# Tuning a nanobody against ribonuclease VapC

The target is ribonuclease VapC: MGEGFLIDTNILIYYLADAMPEEELPKVEEILRKSFNVSIITKIEFLGWKGHTLEGFEKSKELISFAHVIPLTDEIADIAIELRRKVKVKLPDAVIAATALRHNLTLVTKNVKDFEKIEGLRIYNPFEKVDKRC

The starting nanobody, numbered sequentially rather than by an antibody scheme: EVQLQASGGGLVQPGGSLRLSCAASGISIENNYMSWYRQAPGKQREVVATIMSGDLTLYQDSVEGRFTISRDMAKNTVYLQMNSLKPEDTAVYFCNAFERRGQFKSYWGQGTQVTVSS

The predicted pose of the binder on its target:
């Protein structure tokens, strides 16, 4: 089994809005083709985002229909409970991190700081390589 | 003015093949998401396949391995190659373009009927 990825809400929003760093777009698209996993939390946040236009919401529903949506199982909940006892992390982020840990997935997210203190969690940030200042 | 012209539908035996075409004008297929949807009688319209920038293709589980979405930039046309057709593939097939830069807008073509006789 090759490397698996769990895609966070912010990545989907940026991708839909054509706001991904151009240099990282091919890798993000390869992840979507090979390993389009999302937490049930990410589905809720992405489709519930107040910034969607009507057409944007409908396209977001289409995009999510291609995803493997991982439910909040008892096993994932137990991991999330343990994480929240160890570090200060918001409930949605704890569930997302627990989902990635339970399924041995690399979390794709722009919010590294929200997740960096979680031991064992692998993170890919597509925005890390565009820190170029003029 | 954006126009999407879908064609290539017809009547085919189970196990047969069809190729649908969607010729676009007024919008480039290169930087926008192009999709095929289908709607069977009495059912909700559902996405079948989409092609995104970088030739990323995504398929509904029920058609993966049988259907292939592709595009021809010179003709500004999107195709759906449908192989190993089954009676449950019977539907009106619609082409969709989603314009992601600027305002999010969705454009729909006229449907083309695909009938797979049992």
């Amino acid at each position: 089994m090759g490397e698996g990825f769990l895609i966070d809400t912010n990545i989907l929003i940026y991708y839909l809005a054509d706001a991904m760093p151009e240099e990282e777009l091919p890798k993000v698209e390869e992840i979507l083709r090979k390993s389009f996993n999302v937490s049930i939390i990410t589905k809720i946040e992405f489709l519930g985002w107040k910034g969607h236009t009507l057409e944007g919401f409908e396209k977001s529903k289409e995009l999510i229909s291609f995803a493997h949506v991982i439910p909040l199982t008892d096993e994932i909940a137990d991991i999330a409970i343990e994480l929240r006892r160890k570090v200060k992390v918001k409930l949605p982020d704890a569930v997302i991190a627990a989902t990635a840990l339970r399924h041995n997935l690399t979390l794709v997210t722009k919010n590294v700081k929200d997740f960096e203190k979680i031991e064992g969690l692998r993170i890919y940030n597509p925005f890390e390589k565009v820190d170029k200042r003029c | 003015e954006v126009q999407l012209q879908a064609s290539g539908g017809g009547l085919v035996q189970p196990g047969g093949s069809l190729r649908l075409s969607c010729a676009a004008s007024g919008i480039s297929i290169e930087n926008n998401y192009m999709s095929w949807y289908r709607q069977a009688p009495g059912k909700q319209r559902e996405v079948v396949a989409t092609i995104m920038s970088g030739d990323l293709t995504l398929y509904q589980d029920s058609v993966e391995g049988r259907f292939t979405i592709s595009r021809d930039m010179a003709k500004n046309t999107v195709y759906l190659q449908m192989n190993s057709l089954k009676p449950e593939d019977t539907a009106v097939y619609f082409c969709n373009a989603f314009e992601r830069r600027g305002q999010f807008k969705s454009y729909w073509g006229q449907g083309t009927q695909v009938t797979v006789s049992s």

Every structure and binding outcome here is computed rather than measured.

## 1. Binder position 104

Problem: Is changing phenylalanine 104 to leucine, in CDR3, likely to strengthen binding?

Solution: No, it is probably neutral. Phe104 rests against target Leu16 and Ala17, whereas leucine only grazes target Thr53, Glu55 and Gly56. Binder Phe98 picks up target Gly56. The ring at 104 seems dispensable, but the starting design remains the running best.

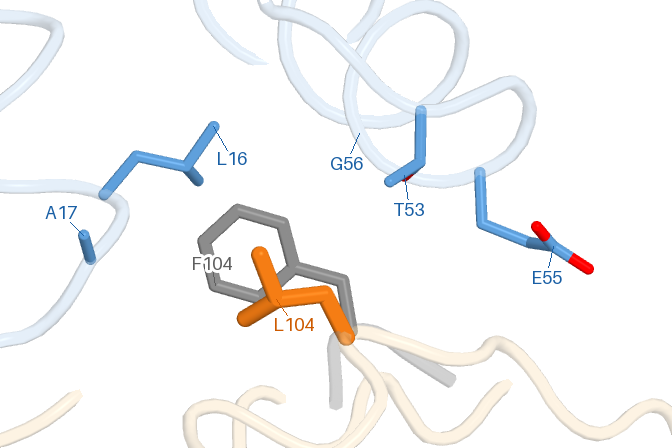
Phenylalanine 104 to leucine near target Leu16, Ala17 and Glu55, with the old side chain gray, the new one orange and target residues blue. The close-ups each come from a single predicted structure, whose polar contacts are dashed; the text follows the consensus of the predictions, so the two can differ.

## 2. Binder position 35

Problem: Is the serine 35 to histidine variant, in CDR1, a poorer binder than the running best?

Solution: Yes, it is predicted to be much poorer. Ser35 hydrogen-bonds to Lys59 and Glu62 on a target helix. With histidine, no reliable binding pose emerges. The ring may be too bulky for a site that suits a small hydroxyl, and serine stays.

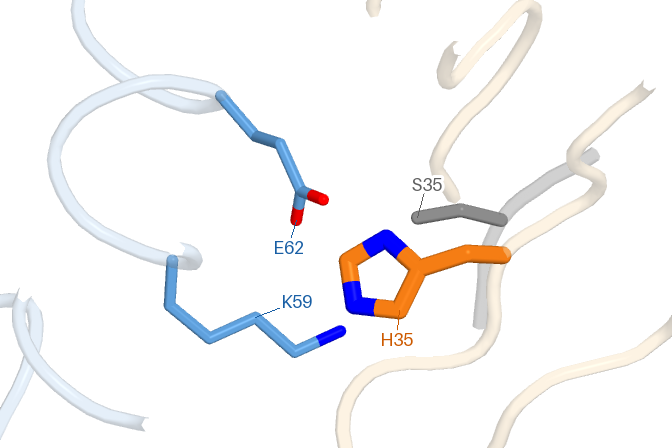
Serine 35 to histidine, with target Lys59 and Glu62.

## 3. Binder positions 35 and 98

Problem: What is the call on serine 35 to isoleucine in CDR1, together with phenylalanine 98 to serine in CDR3: keep, cut or indifferent?

Solution: Cut; predicted binding worsens. Isoleucine cannot make serine's hydrogen bonds and only brushes target Lys59 and Glu62. Ser98 bonds to target Lys59 but gives up the ring's packing on target Leu16, Glu55 and Lys59. Elsewhere, binder Gln60 gains a bond to target Ser65, while binder Arg100 loses one to the target Tyr15 backbone. Either change could be responsible for the decline.

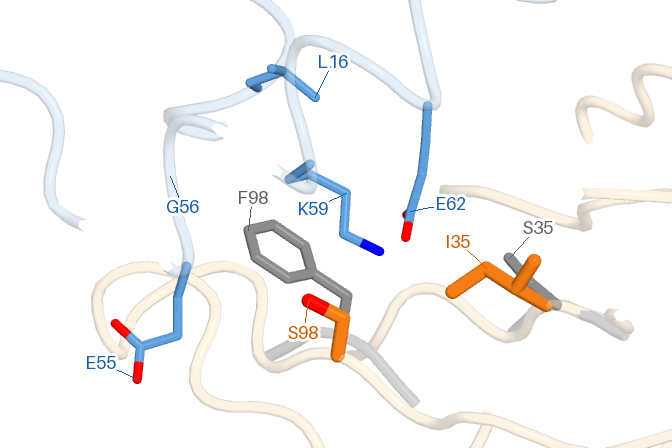
Serine 35 to isoleucine and phenylalanine 98 to serine, with target Leu16, Glu55, Lys59 and Glu62.

## 4. Binder position 58

Problem: Is leucine 58 to serine, in CDR2, an improvement or a regression?

Solution: A large predicted regression. Leu58 lies against target Phe66, and the serine variant has no dependable pose. A short polar side chain probably cannot cover that aromatic surface, so leucine stays.

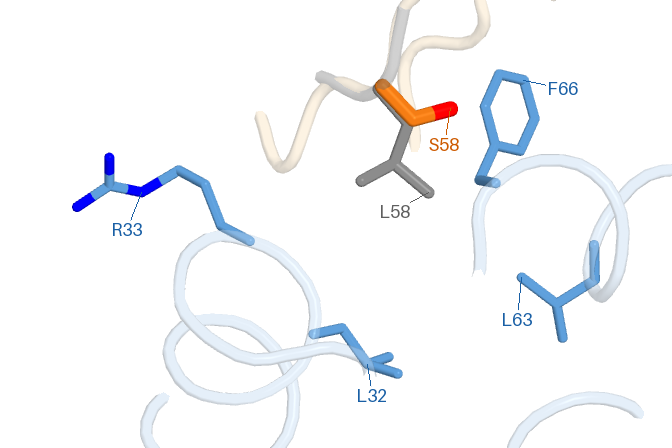
Leucine 58 to serine, overlaid on the earlier design's pose, with target Leu32, Arg33, Leu63 and Phe66.

## 5. Binder positions 33 and 105

Problem: Is the nanobody a worse binder after changing tyrosine 33 to phenylalanine in CDR1 and lysine 105 to aspartate in CDR3?

Solution: No, it is expected to bind about the same. Phe33 loses tyrosine's hydrogen bond to the target Tyr15 backbone but still packs against target Tyr15 and Lys59. Lys105 only skims target Glu55, and aspartate makes no lasting contact. The ring at 33 may matter more than its hydroxyl, though the paired changes could mask each other. Neither is carried forward.

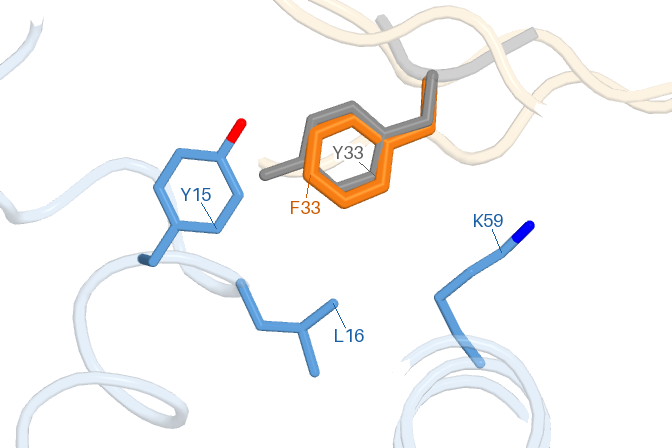
Tyrosine 33 to phenylalanine, with target Tyr15, Leu16 and Lys59.

## 6. Binder position 98

Problem: Does changing phenylalanine 98 to glutamate, in CDR3, gain or lose affinity?

Solution: It loses a great deal of predicted affinity. Phe98 covers target Leu16, Glu55 and Lys59, while the glutamate variant cannot be placed with confidence. Although a lysine is nearby, the change removes a broad nonpolar face and brings negative charge toward target Glu55, which plausibly explains the loss. Phenylalanine stays.

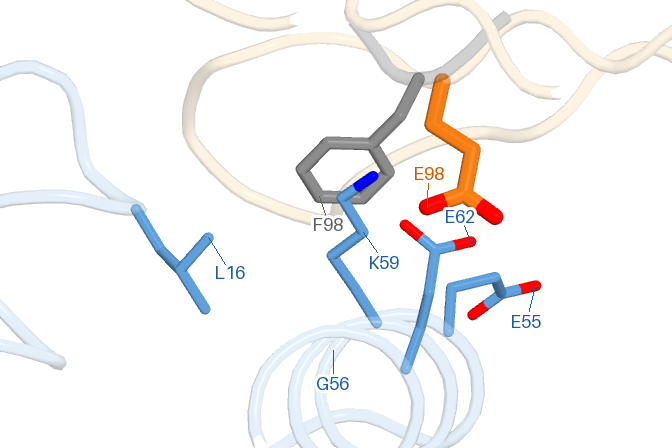
Phenylalanine 98 to glutamate, with target Leu16, Glu55, Lys59 and Glu62.

## 7. Binder position 58

Problem: Is changing leucine 58 to tyrosine, in CDR2, likely to strengthen binding?

Solution: No, it is probably neutral. Tyrosine keeps leucine's contact with target Phe66 and reaches target Phe36. Nearby CDR2 residues gain hydrogen bonds, but binder Ser35 loses its bond to target Glu62 and binder Val47 leaves target Phe66. The gains and losses may cancel. A large ring seems tolerated here, but the running best is unchanged.

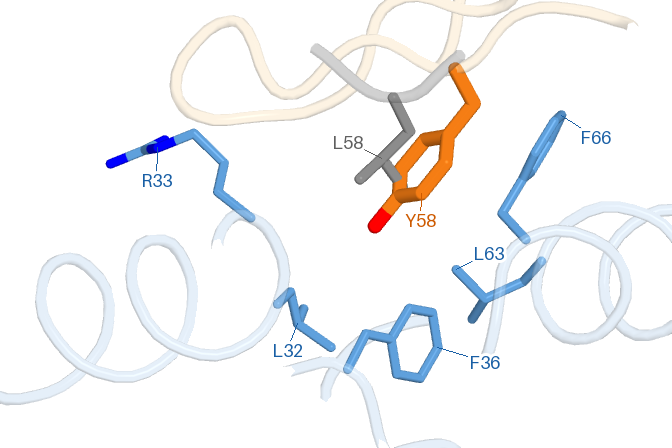
Leucine 58 to tyrosine, with target Phe36, Leu63 and Phe66.

## 8. Binder position 35

Problem: Is the serine 35 to arginine variant, in CDR1, a poorer binder than the running best?

Solution: Yes, a far poorer one in the prediction. Serine's bonds to target Lys59 and Glu62 give way to an uncertain pose. Arginine could in principle pair with the glutamate, but it is probably too long for this space and would bring its charge near the lysine. The change is dropped.

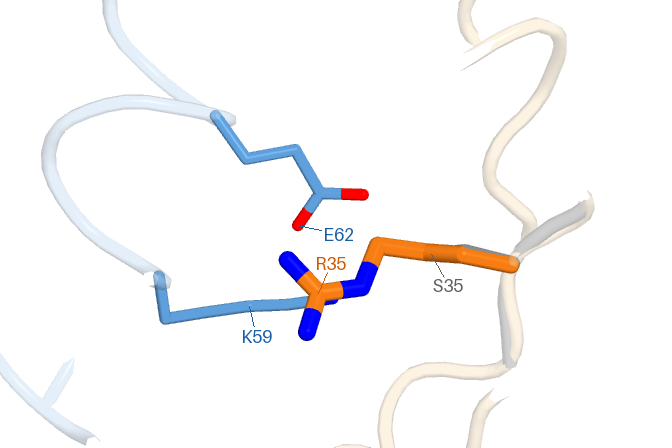
Serine 35 to arginine, overlaid on the earlier design's pose, with target Lys59 and Glu62.

## 9. Binder position 53

Problem: Keep, cut or indifferent on serine 53 to asparagine, in CDR2?

Solution: Keep; predicted binding improves. Serine hydrogen-bonds to target Glu29, whereas asparagine settles against target Tyr15. Binder Tyr33 gains a bond to the target Leu16 backbone, and binder Met52 and Phe98 reach target Leu63 and Gly56, respectively. Binder Arg100 loses its bond to the target Tyr15 backbone. The benefit may come from a better fit across several loops. This variant becomes the running best.

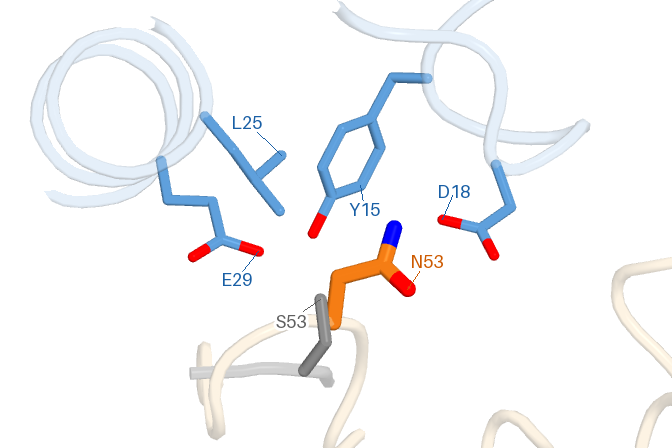
Serine 53 to asparagine, with target Tyr15, Asp18 and Glu29.

## 10. Binder position 106

Problem: Is serine 106 to arginine, in CDR3, an improvement or a regression?

Solution: A predicted improvement. Ser106 touches target Glu55 and bonds to it through the backbone. Arginine lies along both target Glu55 and Glu58, although binder Met52 slips off target Leu63. A long, positive side chain probably suits this acidic stretch of helix. Arg106 joins Asn53 in the running best.

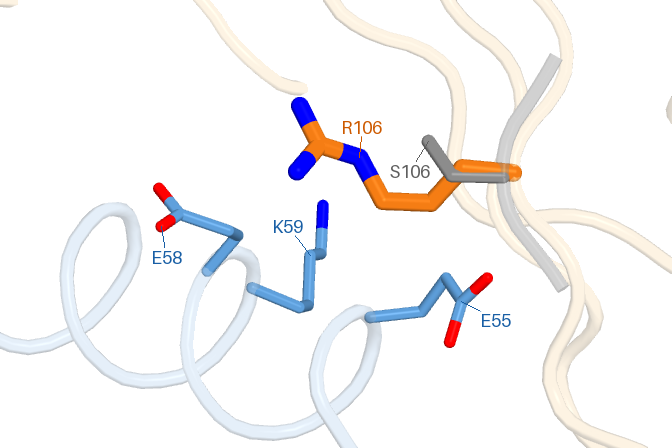
Serine 106 to arginine, with target Glu55, Glu58 and Lys59.

## 11. Binder positions 56 and 98

Problem: Is the nanobody a worse binder after changing leucine 56 to isoleucine in CDR2 and phenylalanine 98 to leucine in CDR3?

Solution: Yes, it is predicted to bind far worse. Leu56 nestles among target Tyr15, Glu29, Leu32 and Arg33, while Phe98 lies on target Glu55, Gly56 and Lys59. The variant finds no convincing pose. Both replacements are hydrophobic, so shape may be the issue, through earlier branching at 56, a missing ring at 98, or both. The pair is discarded.

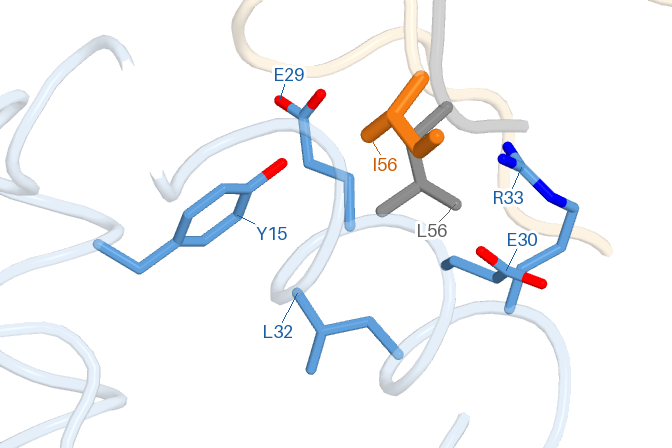
Leucine 56 to isoleucine, with target Tyr15, Glu29, Leu32 and Arg33.

## 12. Binder positions 54 and 104

Problem: Does changing glycine 54 to alanine in CDR2, along with phenylalanine 104 to proline in CDR3, gain or lose affinity?

Solution: It gains predicted affinity. Gly54 hardly meets target Glu29, but Ala54 and binder Asp55 both bond to it through their backbones. Binder Asn53 adds a bond to target Tyr15 and contact with target Asp18, while binder Arg101 loses its salt bridge to that aspartate. Position 104 touches the target only lightly before and after.

Both changes restrict backbone motion and may steady their loops, but neither can be credited alone. Both enter the running best.

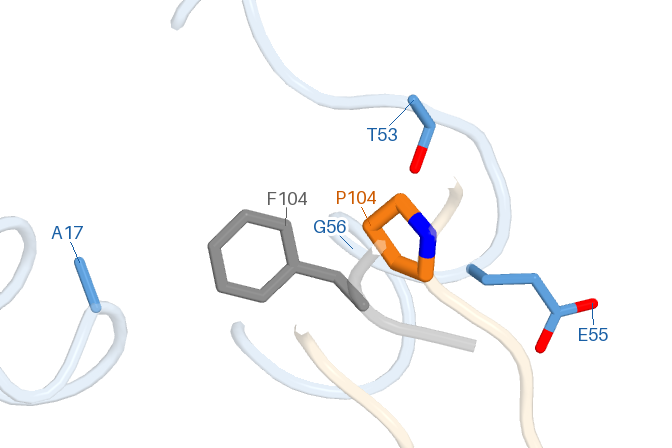
Phenylalanine 104 to proline, with target Ala17, Thr53, Glu55 and Gly56.

## 13. Binder position 33

Problem: Is changing tyrosine 33 to isoleucine, in CDR1, likely to strengthen binding?

Solution: No, it probably weakens it greatly. Tyr33 now packs against target Leu16 and Lys59 and bonds to the Leu16 backbone. Isoleucine leaves the pose unresolved. Since the earlier variant containing Phe33 held level, the missing flat ring is a likelier cause than the missing hydroxyl. Tyrosine stays.

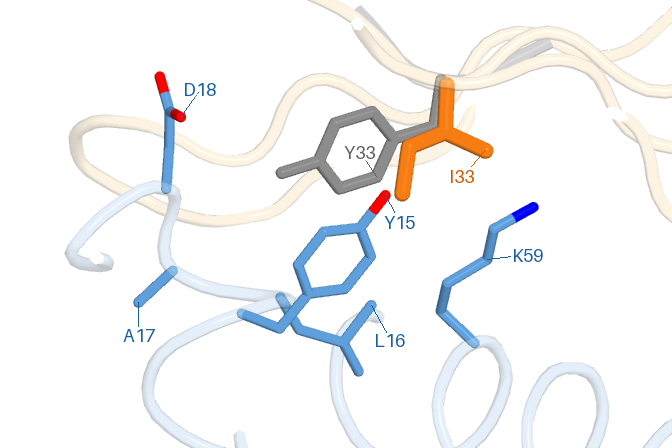
Tyrosine 33 to isoleucine, with target Tyr15, Leu16 and Lys59.

## 14. Binder position 54

Problem: Is the alanine 54 to valine variant, in CDR2, a poorer binder than the running best?

Solution: No, it is modelled as equivalent. Valine preserves the backbone bond to target Glu29 and reaches target Leu25. However, binder Asn53 leaves target Asp18, and binder Gln60 parts from target Ser65 and Phe66. There seems to be room for the larger side chain but no net benefit, so alanine stays.

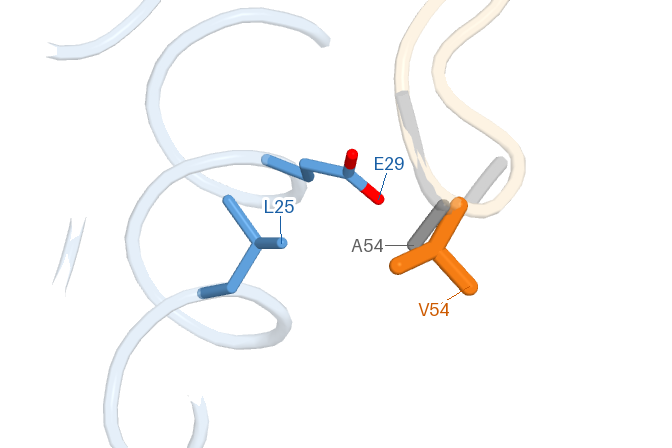
Alanine 54 to valine, with target Leu25 and Glu29.

## 15. Binder position 98

Problem: Keep, cut or indifferent on phenylalanine 98 to tyrosine, in CDR3?

Solution: Indifferent; computed binding is flat. Tyrosine retains the packing on target Gly56 and Lys59, though not on Glu55, and its hydroxyl gains no bond to the target. Of the replacements so far at 98, only this one holds level, suggesting that an aromatic face is what counts. The running best keeps phenylalanine.

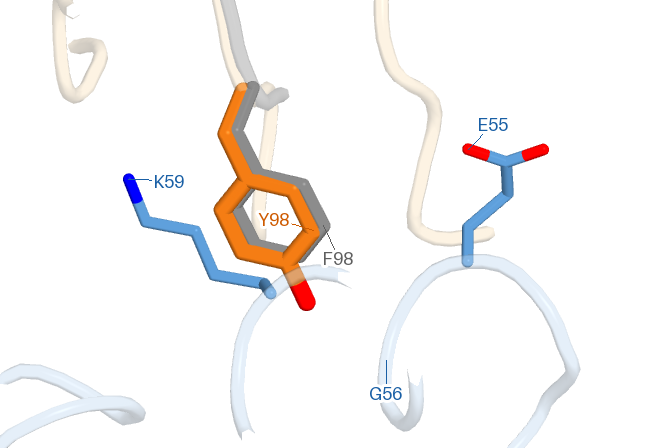
Phenylalanine 98 to tyrosine, with target Glu55, Gly56 and Lys59.

## 16. Binder position 96

Problem: Is asparagine 96 to tyrosine, in CDR3, an improvement or a regression?

Solution: A large regression in predicted binding. Both side chains only graze target Glu62, so the direct contacts do not explain it. Elsewhere, binder Tyr33, Asn53 and Phe98 lose packing on target Leu16, Asp18 and Gly56, respectively. The added bulk may disturb the neighboring loops. Asparagine stays.

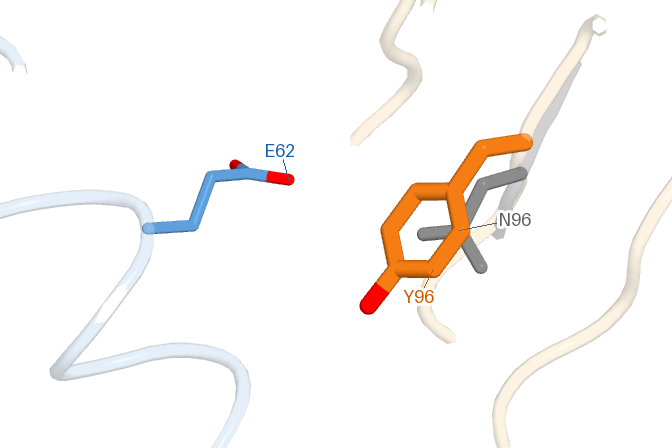
Asparagine 96 to tyrosine, with target Glu62.

## 17. Binder position 58

Problem: Is the nanobody a worse binder after changing leucine 58 to valine, in CDR2?

Solution: Yes, it is expected to bind much worse. Leu58 now touches both target Phe36 and Phe66, and valine yields no trustworthy pose. With serine also faring badly and tyrosine holding level, this position appears to need reach as well as nonpolar surface. Leucine is retained.

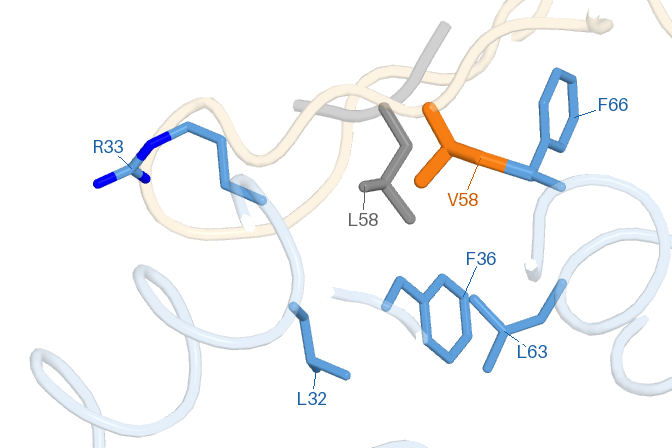
Leucine 58 to valine, with target Phe36, Leu63 and Phe66.

## 18. Binder position 35

Problem: Does changing serine 35 to tryptophan, in CDR1, gain or lose affinity?

Solution: It loses predicted affinity by a wide margin. Tryptophan trades serine's hydrogen bond to target Glu62 for packing on target Glu62, Leu63 and Phe66. Binder Arg101 regains its salt bridge to target Asp18, but binder Asn53 and Ala54 lose their bonds to the target Tyr15 backbone and Glu29, respectively. The big ring may push CDR2 out of place, consistent with a site that prefers something small. The change is dropped.

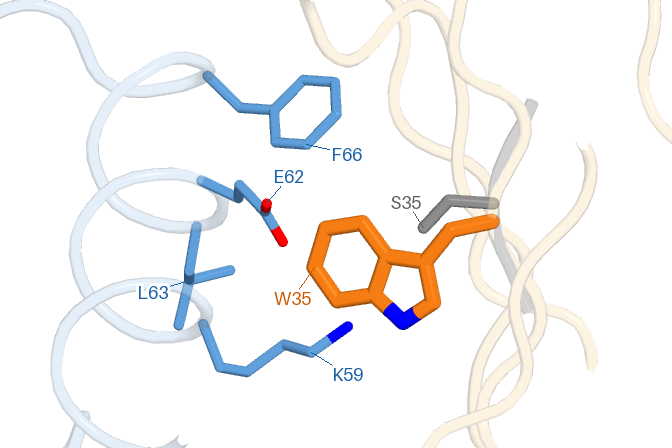
Serine 35 to tryptophan, with target Lys59, Glu62, Leu63 and Phe66.

## The final design

The best design overall is variant 12: EVQLQASGGGLVQPGGSLRLSCAASGISIENNYMSWYRQAPGKQREVVATIMNADLTLYQDSVEGRFTISRDMAKNTVYLQMNSLKPEDTAVYFCNAFERRGQPKRYWGQGTQVTVSS

It carries serine 53 to asparagine, glycine 54 to alanine, phenylalanine 104 to proline and serine 106 to arginine. It is predicted to bind far better than the starting design, with a confidently modelled interface.

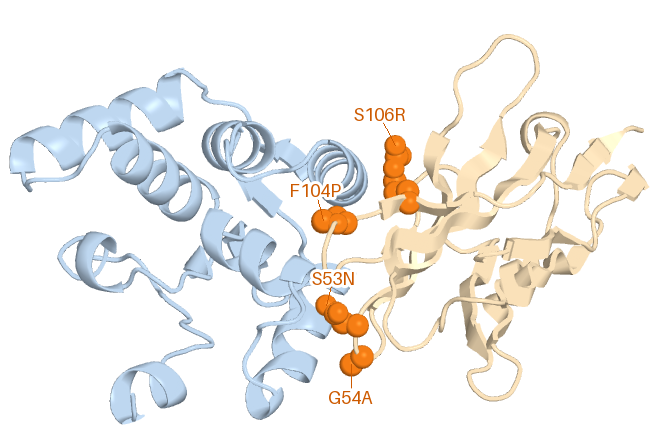
The final complex, with the target pale blue, the binder pale orange and side chains that differ from the start shown as orange spheres.

## What the predictions favor against VapC

The predictions favor aromatic rings at binder positions 33 and 98, both against target Lys59, and a small hydroxyl at 35 that bonds to target Glu62, as framework Tyr37 also does. Target Phe66, flanked by binder Val47 and Thr50, is best met with leucine or tyrosine at 58. Leucine at 56 fits beside target Leu32 and Arg33, though it is never changed alone.

Polar contacts complete the modelled interface. Binder Asn53 bonds to target Tyr15, and the binder backbone at 54 and 55 bonds to target Glu29, with either alanine or valine at 54. Binder Arg100 forms a salt bridge with target Asp18, and in the final model binder Arg106 forms one with target Glu55. Position 104 appears permissive.

The predictions argue against bulky side chains at binder positions 35 and 96, short ones at 58, and loss of the ring at 33 or 98, especially for a negative charge at 98. They favor a new contact only when the surrounding fit survives it.